Client: A target arginine juts from a helix at this site, ringed by acidic side chains from the binder. The target is an Alba-like domain-containing DNA/RNA-binding protein, and the binder is a 75-residue minibinder.

Target: MDRYQRVEKPRNETPIRENEIRITALGRMRNYIGYGMSLLEENGHDEITIKAMGRAINKTVMVAELIKRRVAGLHQNTSIESVGITDTWEPLEEGLVPLETTRHVSMITLTLSKEPLDTSSPGYQPPIPAEEVKPAFDYEHEGVALS

Starting binder: SDEDEKYEELFKQVLDEIENQRKEIKDSDMDEYEKEDAIDILDAYEFLLKLIRKQNPEVFKELVEEFYEQFVEKQ

Predicted starting complex, target first:
């Protein structure tokens, strides 16, 4: 391992669907939240899917929760699975051959839907109460008298 | 087993830190809307950990280590 350098190959991926958001550790939460809300409120989607791996899982949980607090009536399903990632190692010294190793990484899939989901799923969560939803507006203007 | 006991201890420490952060948020000067956001996020983390603990013990071990690193070690 000290005599090798990891070369991460792109995986063959299924195409990202129009209503899917892939979250990375470096991506900005504000952009993900805004995009998800736009898909649900402006672009006519009844459902979005948010996916992330490894270190980005906590960000995905935050993004989904914040969307639910800003868009009323969203059902959620949460699933996590282990996926295999094959790493390629290139030698740093002559005389060594390339290596391949496989590691397993957790992947989260969060579904947010205006339509009911399978309530028997262990990852199912009902919508938060409508009175707790606060749409994303410039709320600094709520307390200002207009004259 | 000893391994199972290790991960149960890590899980307990993560839950304790989540509760500590709830108390800090509630006592803070944050705007009430921001407090509600932050509390709901912490609740969602706890839900996820408890869900996975039941559903997938191998994924649970990986996740609890990640959350331990984020909540306990990186403070």
């Amino acid at each position: 391992m000290d005599r090798y350098q990891r070369v991460e190959k792109p995986r063959n991926e299924t195409p990202i669907r129009e209503n899917e958001i892939r979250i990375t550790a470096l991506g900005r939460m504000r952009n993900y939240i805004g995009y998800g809300m736009s898909l649900l409120e402006e672009n006519g989607h009844d459902e979005i899917t948010i996916k992330a791996m490894g270190r980005a899982i906590n960000k995905t949980v935050m993004v989904a929760e914040l969307i639910k607090r800003r868009v009323a009536g969203l059902h959620q399903n949460t699933s996590i699975e282990s996926v295999g990632i094959t790493d390629t190692w290139e030698p740093l010294e002559e005389g060594l051959v390339p290596l391949e190793t496989t590691r397993h990484v957790s992947m989260i899939t969060l579904t947010l839907s205006k339509e009911p989901l399978d309530t028997s799923s262990p990852g199912y969560q009902p919508p938060i109460p409508a009175e707790e939803v606060k749409p994303a507006f410039d709320y600094e203007h709520e307390g200002v008298a207009l004259s | 087993s000893d391994e199972d006991e290790k991960y149960e201890e890590l899980f307990k420490q993560v839950l304790d830190e989540i509760e500590n952060q709830r108390k800090e948020i509630k006592d803070s000067d944050m705007d009430e809307y921001e407090k509600e956001d932050a509390i709901d996020i912490l609740d969602a983390y706890e839900f996820l950990l408890k869900l996975i603990r039941k559903q997938n013990p191998e994924v649970f071990k990986e996740l609890v280590e990640e959350f331990y690193e984020q909540f306990v070690e990186k403070q």

How do they meet?

Consultant: That arginine is R69. The binder's second helix runs past it and across hydrophobic target residues such as M62 and I80, while its third helix approaches R55 and N58. All structures and binding effects here are computed, with no experimental test.

Client: What happens with D37->W and Y45->F in the binder's second helix?

Consultant: The pair ranks far worse. W37 lies against target L66 and V144 but gives up the aspartate's salt bridge to R69. F45 keeps the tyrosine's packing but lacks the hydroxyl that bonded to the backbone of target N58. Either loss could matter, and the starting binder remains the working design.

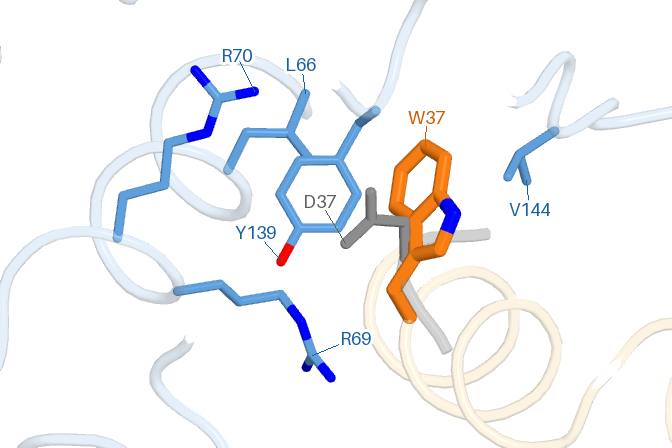
D37->W near target L66, R69 and V144, with the old side chain gray, the new one orange and target residues blue. The close-ups each come from a single predicted structure, whose polar contacts are dashed; some don't hold up in repeat predictions, and the text doesn't count them.

Client: And Y33->R with E36->R, on the same helix?

Consultant: They are expected to hurt badly. R33 still touches target K134 but sits near the like charge of R70, and R36 forfeits the glutamate's bridges to R69 and K134. Binder D37 also lets go of R69. This basic patch may repel the added positive charge.

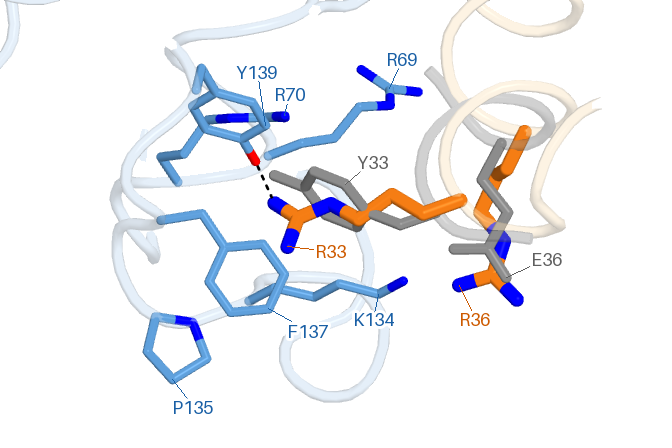
Y33->R and E36->R beside target R69, R70 and K134.

Client: How about Y33->S with E69->Q in the third helix?

Consultant: That comes out far behind in the prediction. S33 hydrogen-bonds to target K134 where the ring rested, and binder D37 switches from R69 to K134. Neutral Q69 also drops the salt bridge to target R55, so both ends of the interface change.

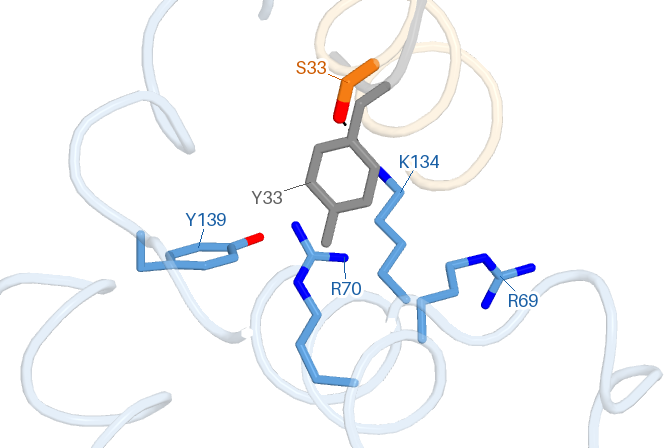
Y33->S near target R69, R70 and K134.

Client: What about F47->E and Q70->E?

Consultant: They rank much worse, and the binder has no reliable predicted placement. Previously F47 rested against target Q125, and Q70 hydrogen-bonded to N58. An acid at 47 might clash with the charge of nearby target E65, but there are no dependable contacts to confirm it.

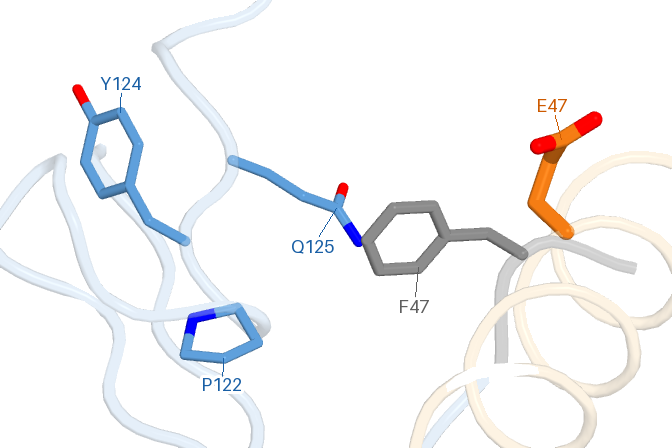
F47->E with target P122, Y124 and Q125.

Client: Suppose we take Y33->F and Y45->R?

Consultant: The prediction puts that well behind. R45 hydrogen-bonds to target N58 but loses the ring's contact with V61 and M62. F33 still meets K134, yet binder E36 and D37 both release R69. Even the tyrosine's hydroxyl may matter at 33, though the pairing leaves that open.

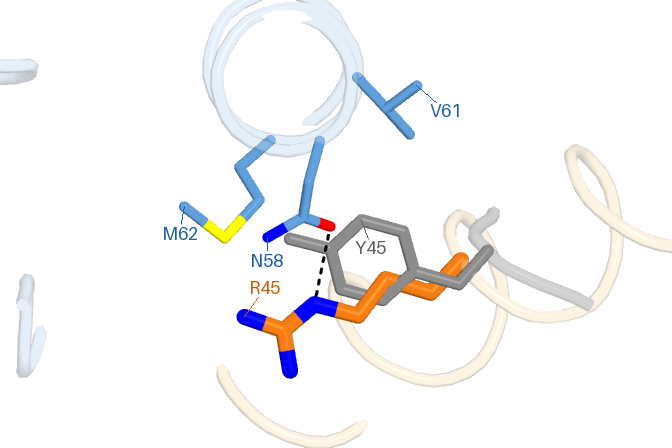
Y45->R facing target N58, V61 and M62.

Client: What do K6->R in the first helix and V59->P in the third do?

Consultant: The ranking hardly moves. Position 6 stays clear of the target. Valine lay along target I80, E81 and S82; proline only grazes S82 and S106, but binder F60 takes over the vacated surface, perhaps compensating. Neither mutation is kept.

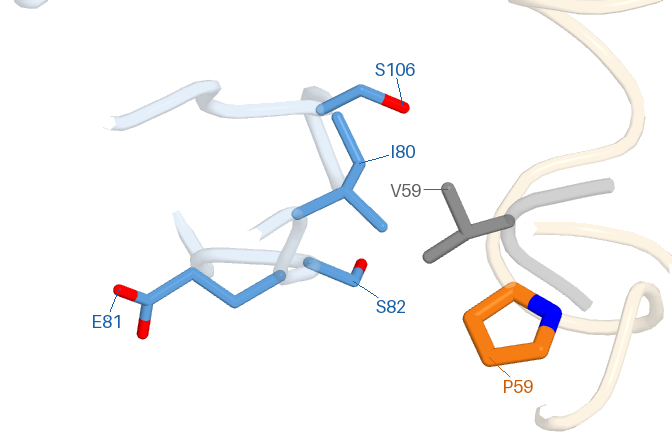
V59->P beside target I80, E81, S82 and S106.

Client: And Y33->E with F47->Y?

Consultant: Expect a large drop in predicted binding. Y47 keeps the contact with target Q125, while E33 trades ring packing for a backbone hydrogen bond to K134. Binder D37 again leaves R69. That accompanies every replacement of Y33, suggesting the tyrosine helps hold this end in register.

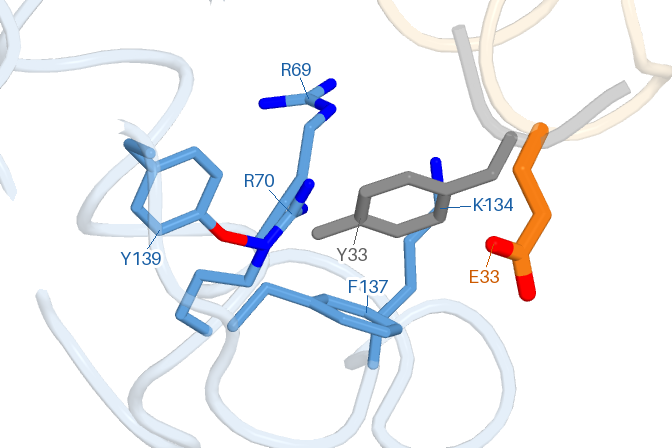
Y33->E near target R69, R70 and K134.

Client: How does F47->Y fare with L48->H?

Consultant: It ranks far worse, with no trustworthy bound arrangement. L48 nestled against target I80 and I108, where a polar imidazole would plausibly fit poorly. The added hydroxyl at 47 cannot be cleared of blame, however.

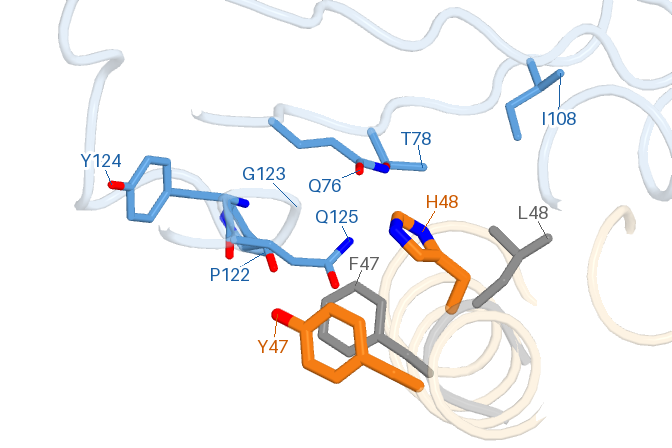
L48->H and F47->Y, laid onto the earlier design's pose, near target T78, I108 and Q125.

Client: What of I41->Y and E66->Y?

Consultant: Together they are expected to hurt greatly, and the binder's position becomes uncertain. I41 fitted among target M62, E65 and L66, possibly too tight a space for tyrosine. The other mutation removes the acid that paired with target R55.

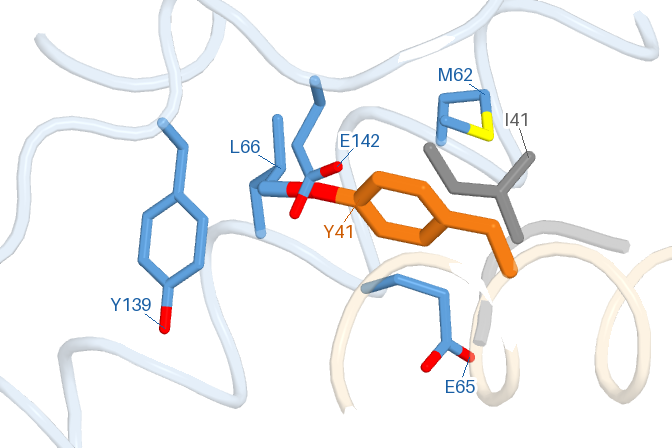
I41->Y among target M62, E65 and L66.

Client: And L51->K with F67->Y?

Consultant: This round also falls far behind in the prediction, without a convincing docking. L51 covered target T78, P122 and G123, and burying a lysine's charge there could be costly. F67 leaned on target N58; the effect of its new hydroxyl is unresolved.

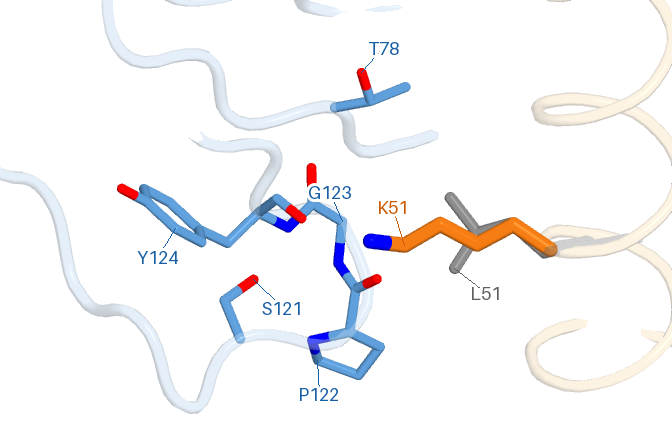
L51->K, laid onto the earlier design's pose, by target T78, P122 and G123.

Client: What happens with D40->S and Y45->R?

Consultant: They rank better and enter the working design. D40 bridged to target R69 but sat uncomfortably near E65, another acid. Serine replaces that repulsion with a hydrogen bond to E65. R45 bonds to target N58, which binder F71 now touches too. Since Y45->R fared poorly alongside Y33->F, its partner evidently matters; charge relief at 40 is a plausible but unisolated cause.

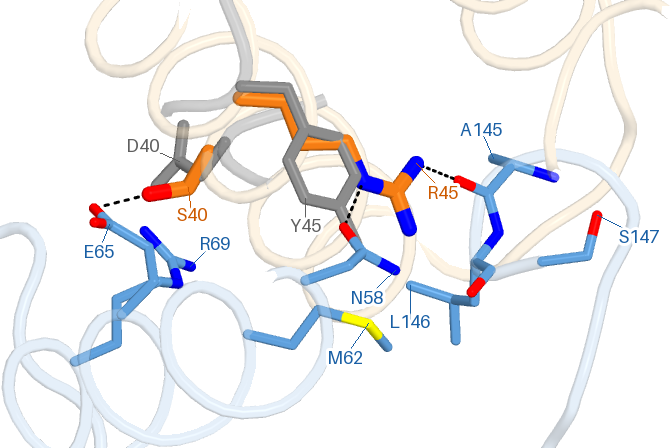
Y45->R and D40->S with target N58, M62, E65 and R69.

Client: From there, what about F47->L and I52->F?

Consultant: The pair ranks much worse. L47 keeps target Q125 but loses the ring's contact with G123, as does binder L51. F52 meets I80, just as isoleucine did. These modest changes do not fully explain so large a drop.

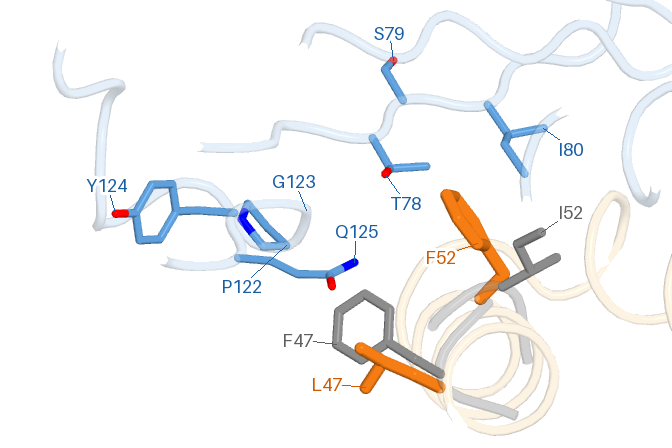
F47->L and I52->F near target I80, G123 and Q125.

Client: And E36->K with F47->R?

Consultant: They come out ahead in the prediction, and both are carried forward. R47 is long enough to form a salt bridge with target E65 and hydrogen-bond to Q125, despite the like charge of K68 nearby. K36 gives up the bridges to target R69 and K134 and only brushes R69. The new bonds at 47 seem the likelier source of the gain, while the acid at 36 appears dispensable here.

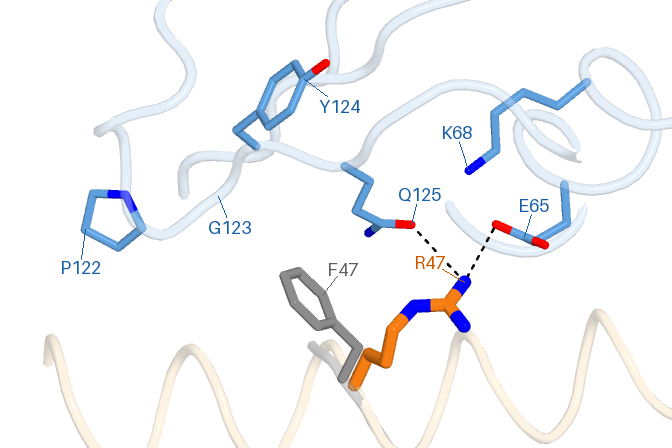
F47->R with target E65, K68 and Q125.

Client: How do V59->P and L63->I compare?

Consultant: They rank about level, so the working design stands. P59 keeps valine's contact with target I80, and I63 reaches I80 and S106 as well as I57. Both remain nonpolar, and the extra contact brings no predicted benefit.

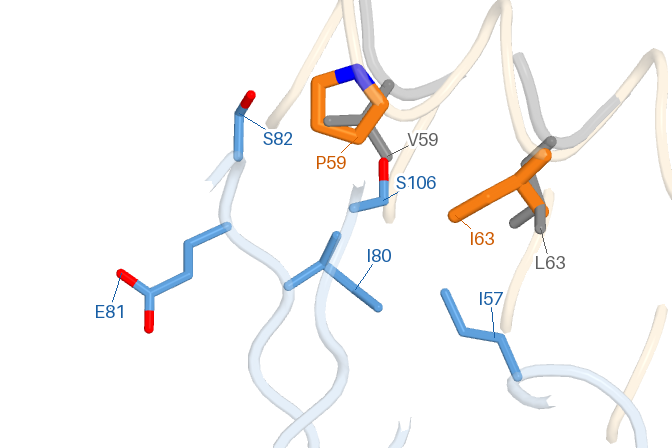
V59->P and L63->I beside target I57, I80 and S106.

Client: What about E62->K and E66->L?

Consultant: Predicted binding is essentially unchanged, and neither is adopted. K62 exchanges a hydrogen bond with target S106 for one to the backbone of H104. The binder's new leucine lies against target G54 and R55, so packing may make up for the lost R55 salt bridge.

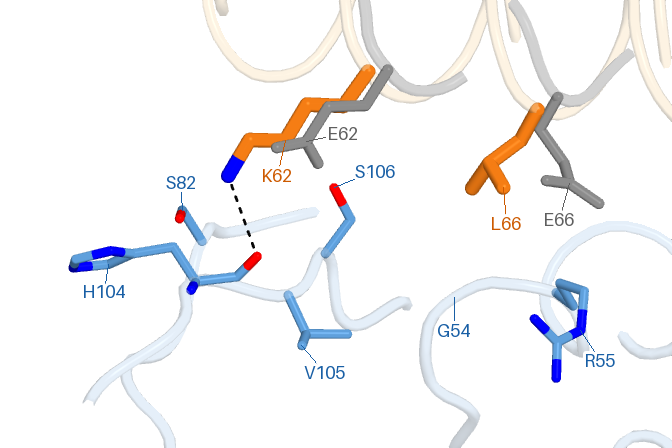
E62->K and E66->L near target G54, R55, H104 and S106.

Client: And K12->Q with M30->L?

Consultant: The ranking stays about the same, as does the working design. Position 12, in the first helix, makes no lasting target contact either way. The loop residue M30 touched target A145 and leucine does not, suggesting that contact is worth little.

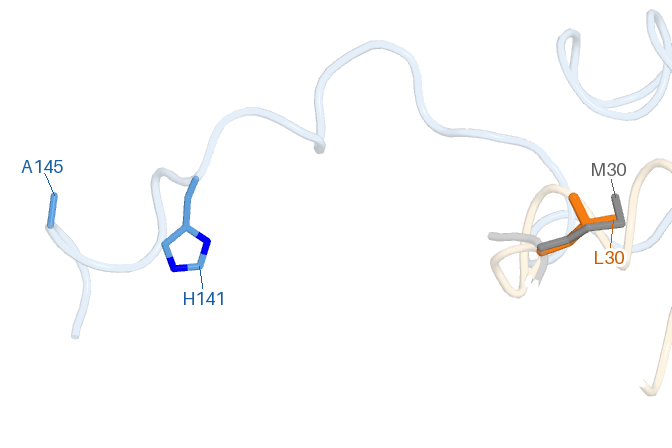
M30->L near target H141 and A145.

Client: What comes of A44->G and Q70->E?

Consultant: They are expected neither to help nor to hurt, and are left out. Without alanine's methyl, G44 only skims target V61 and E65, and binder S40 loses its bond to E65. E70 hydrogen-bonds to target N58, which glutamine had been merely grazing, perhaps offsetting the loss.

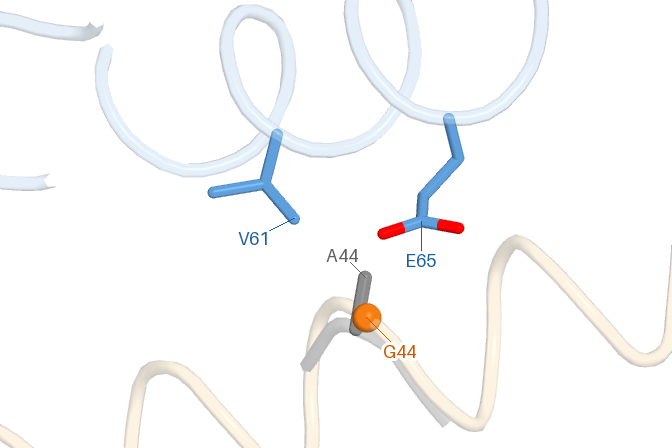
A44->G facing target V61 and E65.

Client: And D27->A with L63->I?

Consultant: The prediction is roughly a tie, so neither is retained. Position 27, in the first helix, stays off the target. I63 only lightly meets target I57 and S106, where leucine sat against I57. Either branched shape seems acceptable.

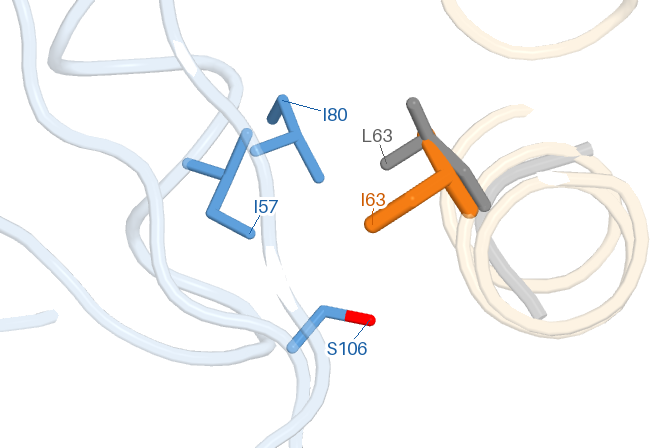
L63->I with target I57, I80 and S106.

Client: Which design is best overall?

Consultant: The one carrying E36->K, D40->S, Y45->R and F47->R. It ranks far better than the start, with a confidently predicted interface.

Final binder: SDEDEKYEELFKQVLDEIENQRKEIKDSDMDEYEKKDAISILDARERLLKLIRKQNPEVFKELVEEFYEQFVEKQ

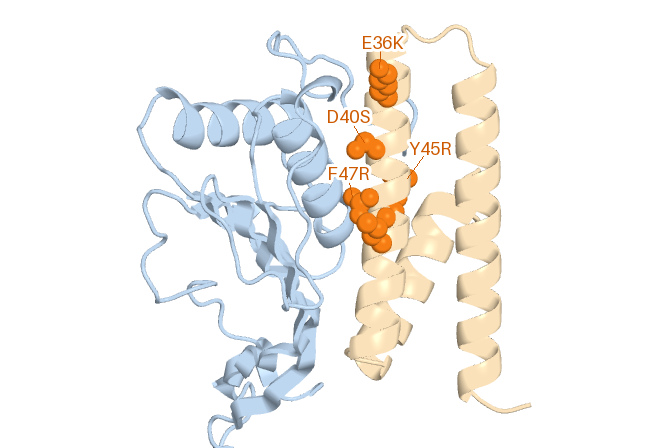
The whole final complex, with the target pale blue, the binder pale orange and side chains that differ from the start as orange spheres.

Client: So what does this target want from a binder?

Consultant: The predictions favor a second helix with hydrophobic anchors: I41 against target M62 and L66, L48 and I52 against I80, and L51 against T78 and P122. Around target E65 they favor hydrogen-bond donors and positive charge, supplied by S40 and R47, while R45 bonds to N58. At the basic patch they favor Y33 against K134, and acidic D37 paired with R69 and R70. The third helix adds contacts with target R55, I57 and N58 but tolerates more variation, notably at 59, 62, 63 and 66.

Every round tests mutations in pairs, so individual roles remain inferences. With that caveat, the predictions argue against replacing Y33 or D37, placing acids beside target E65, and putting polar or bulky aromatic side chains in place of the hydrophobic anchors.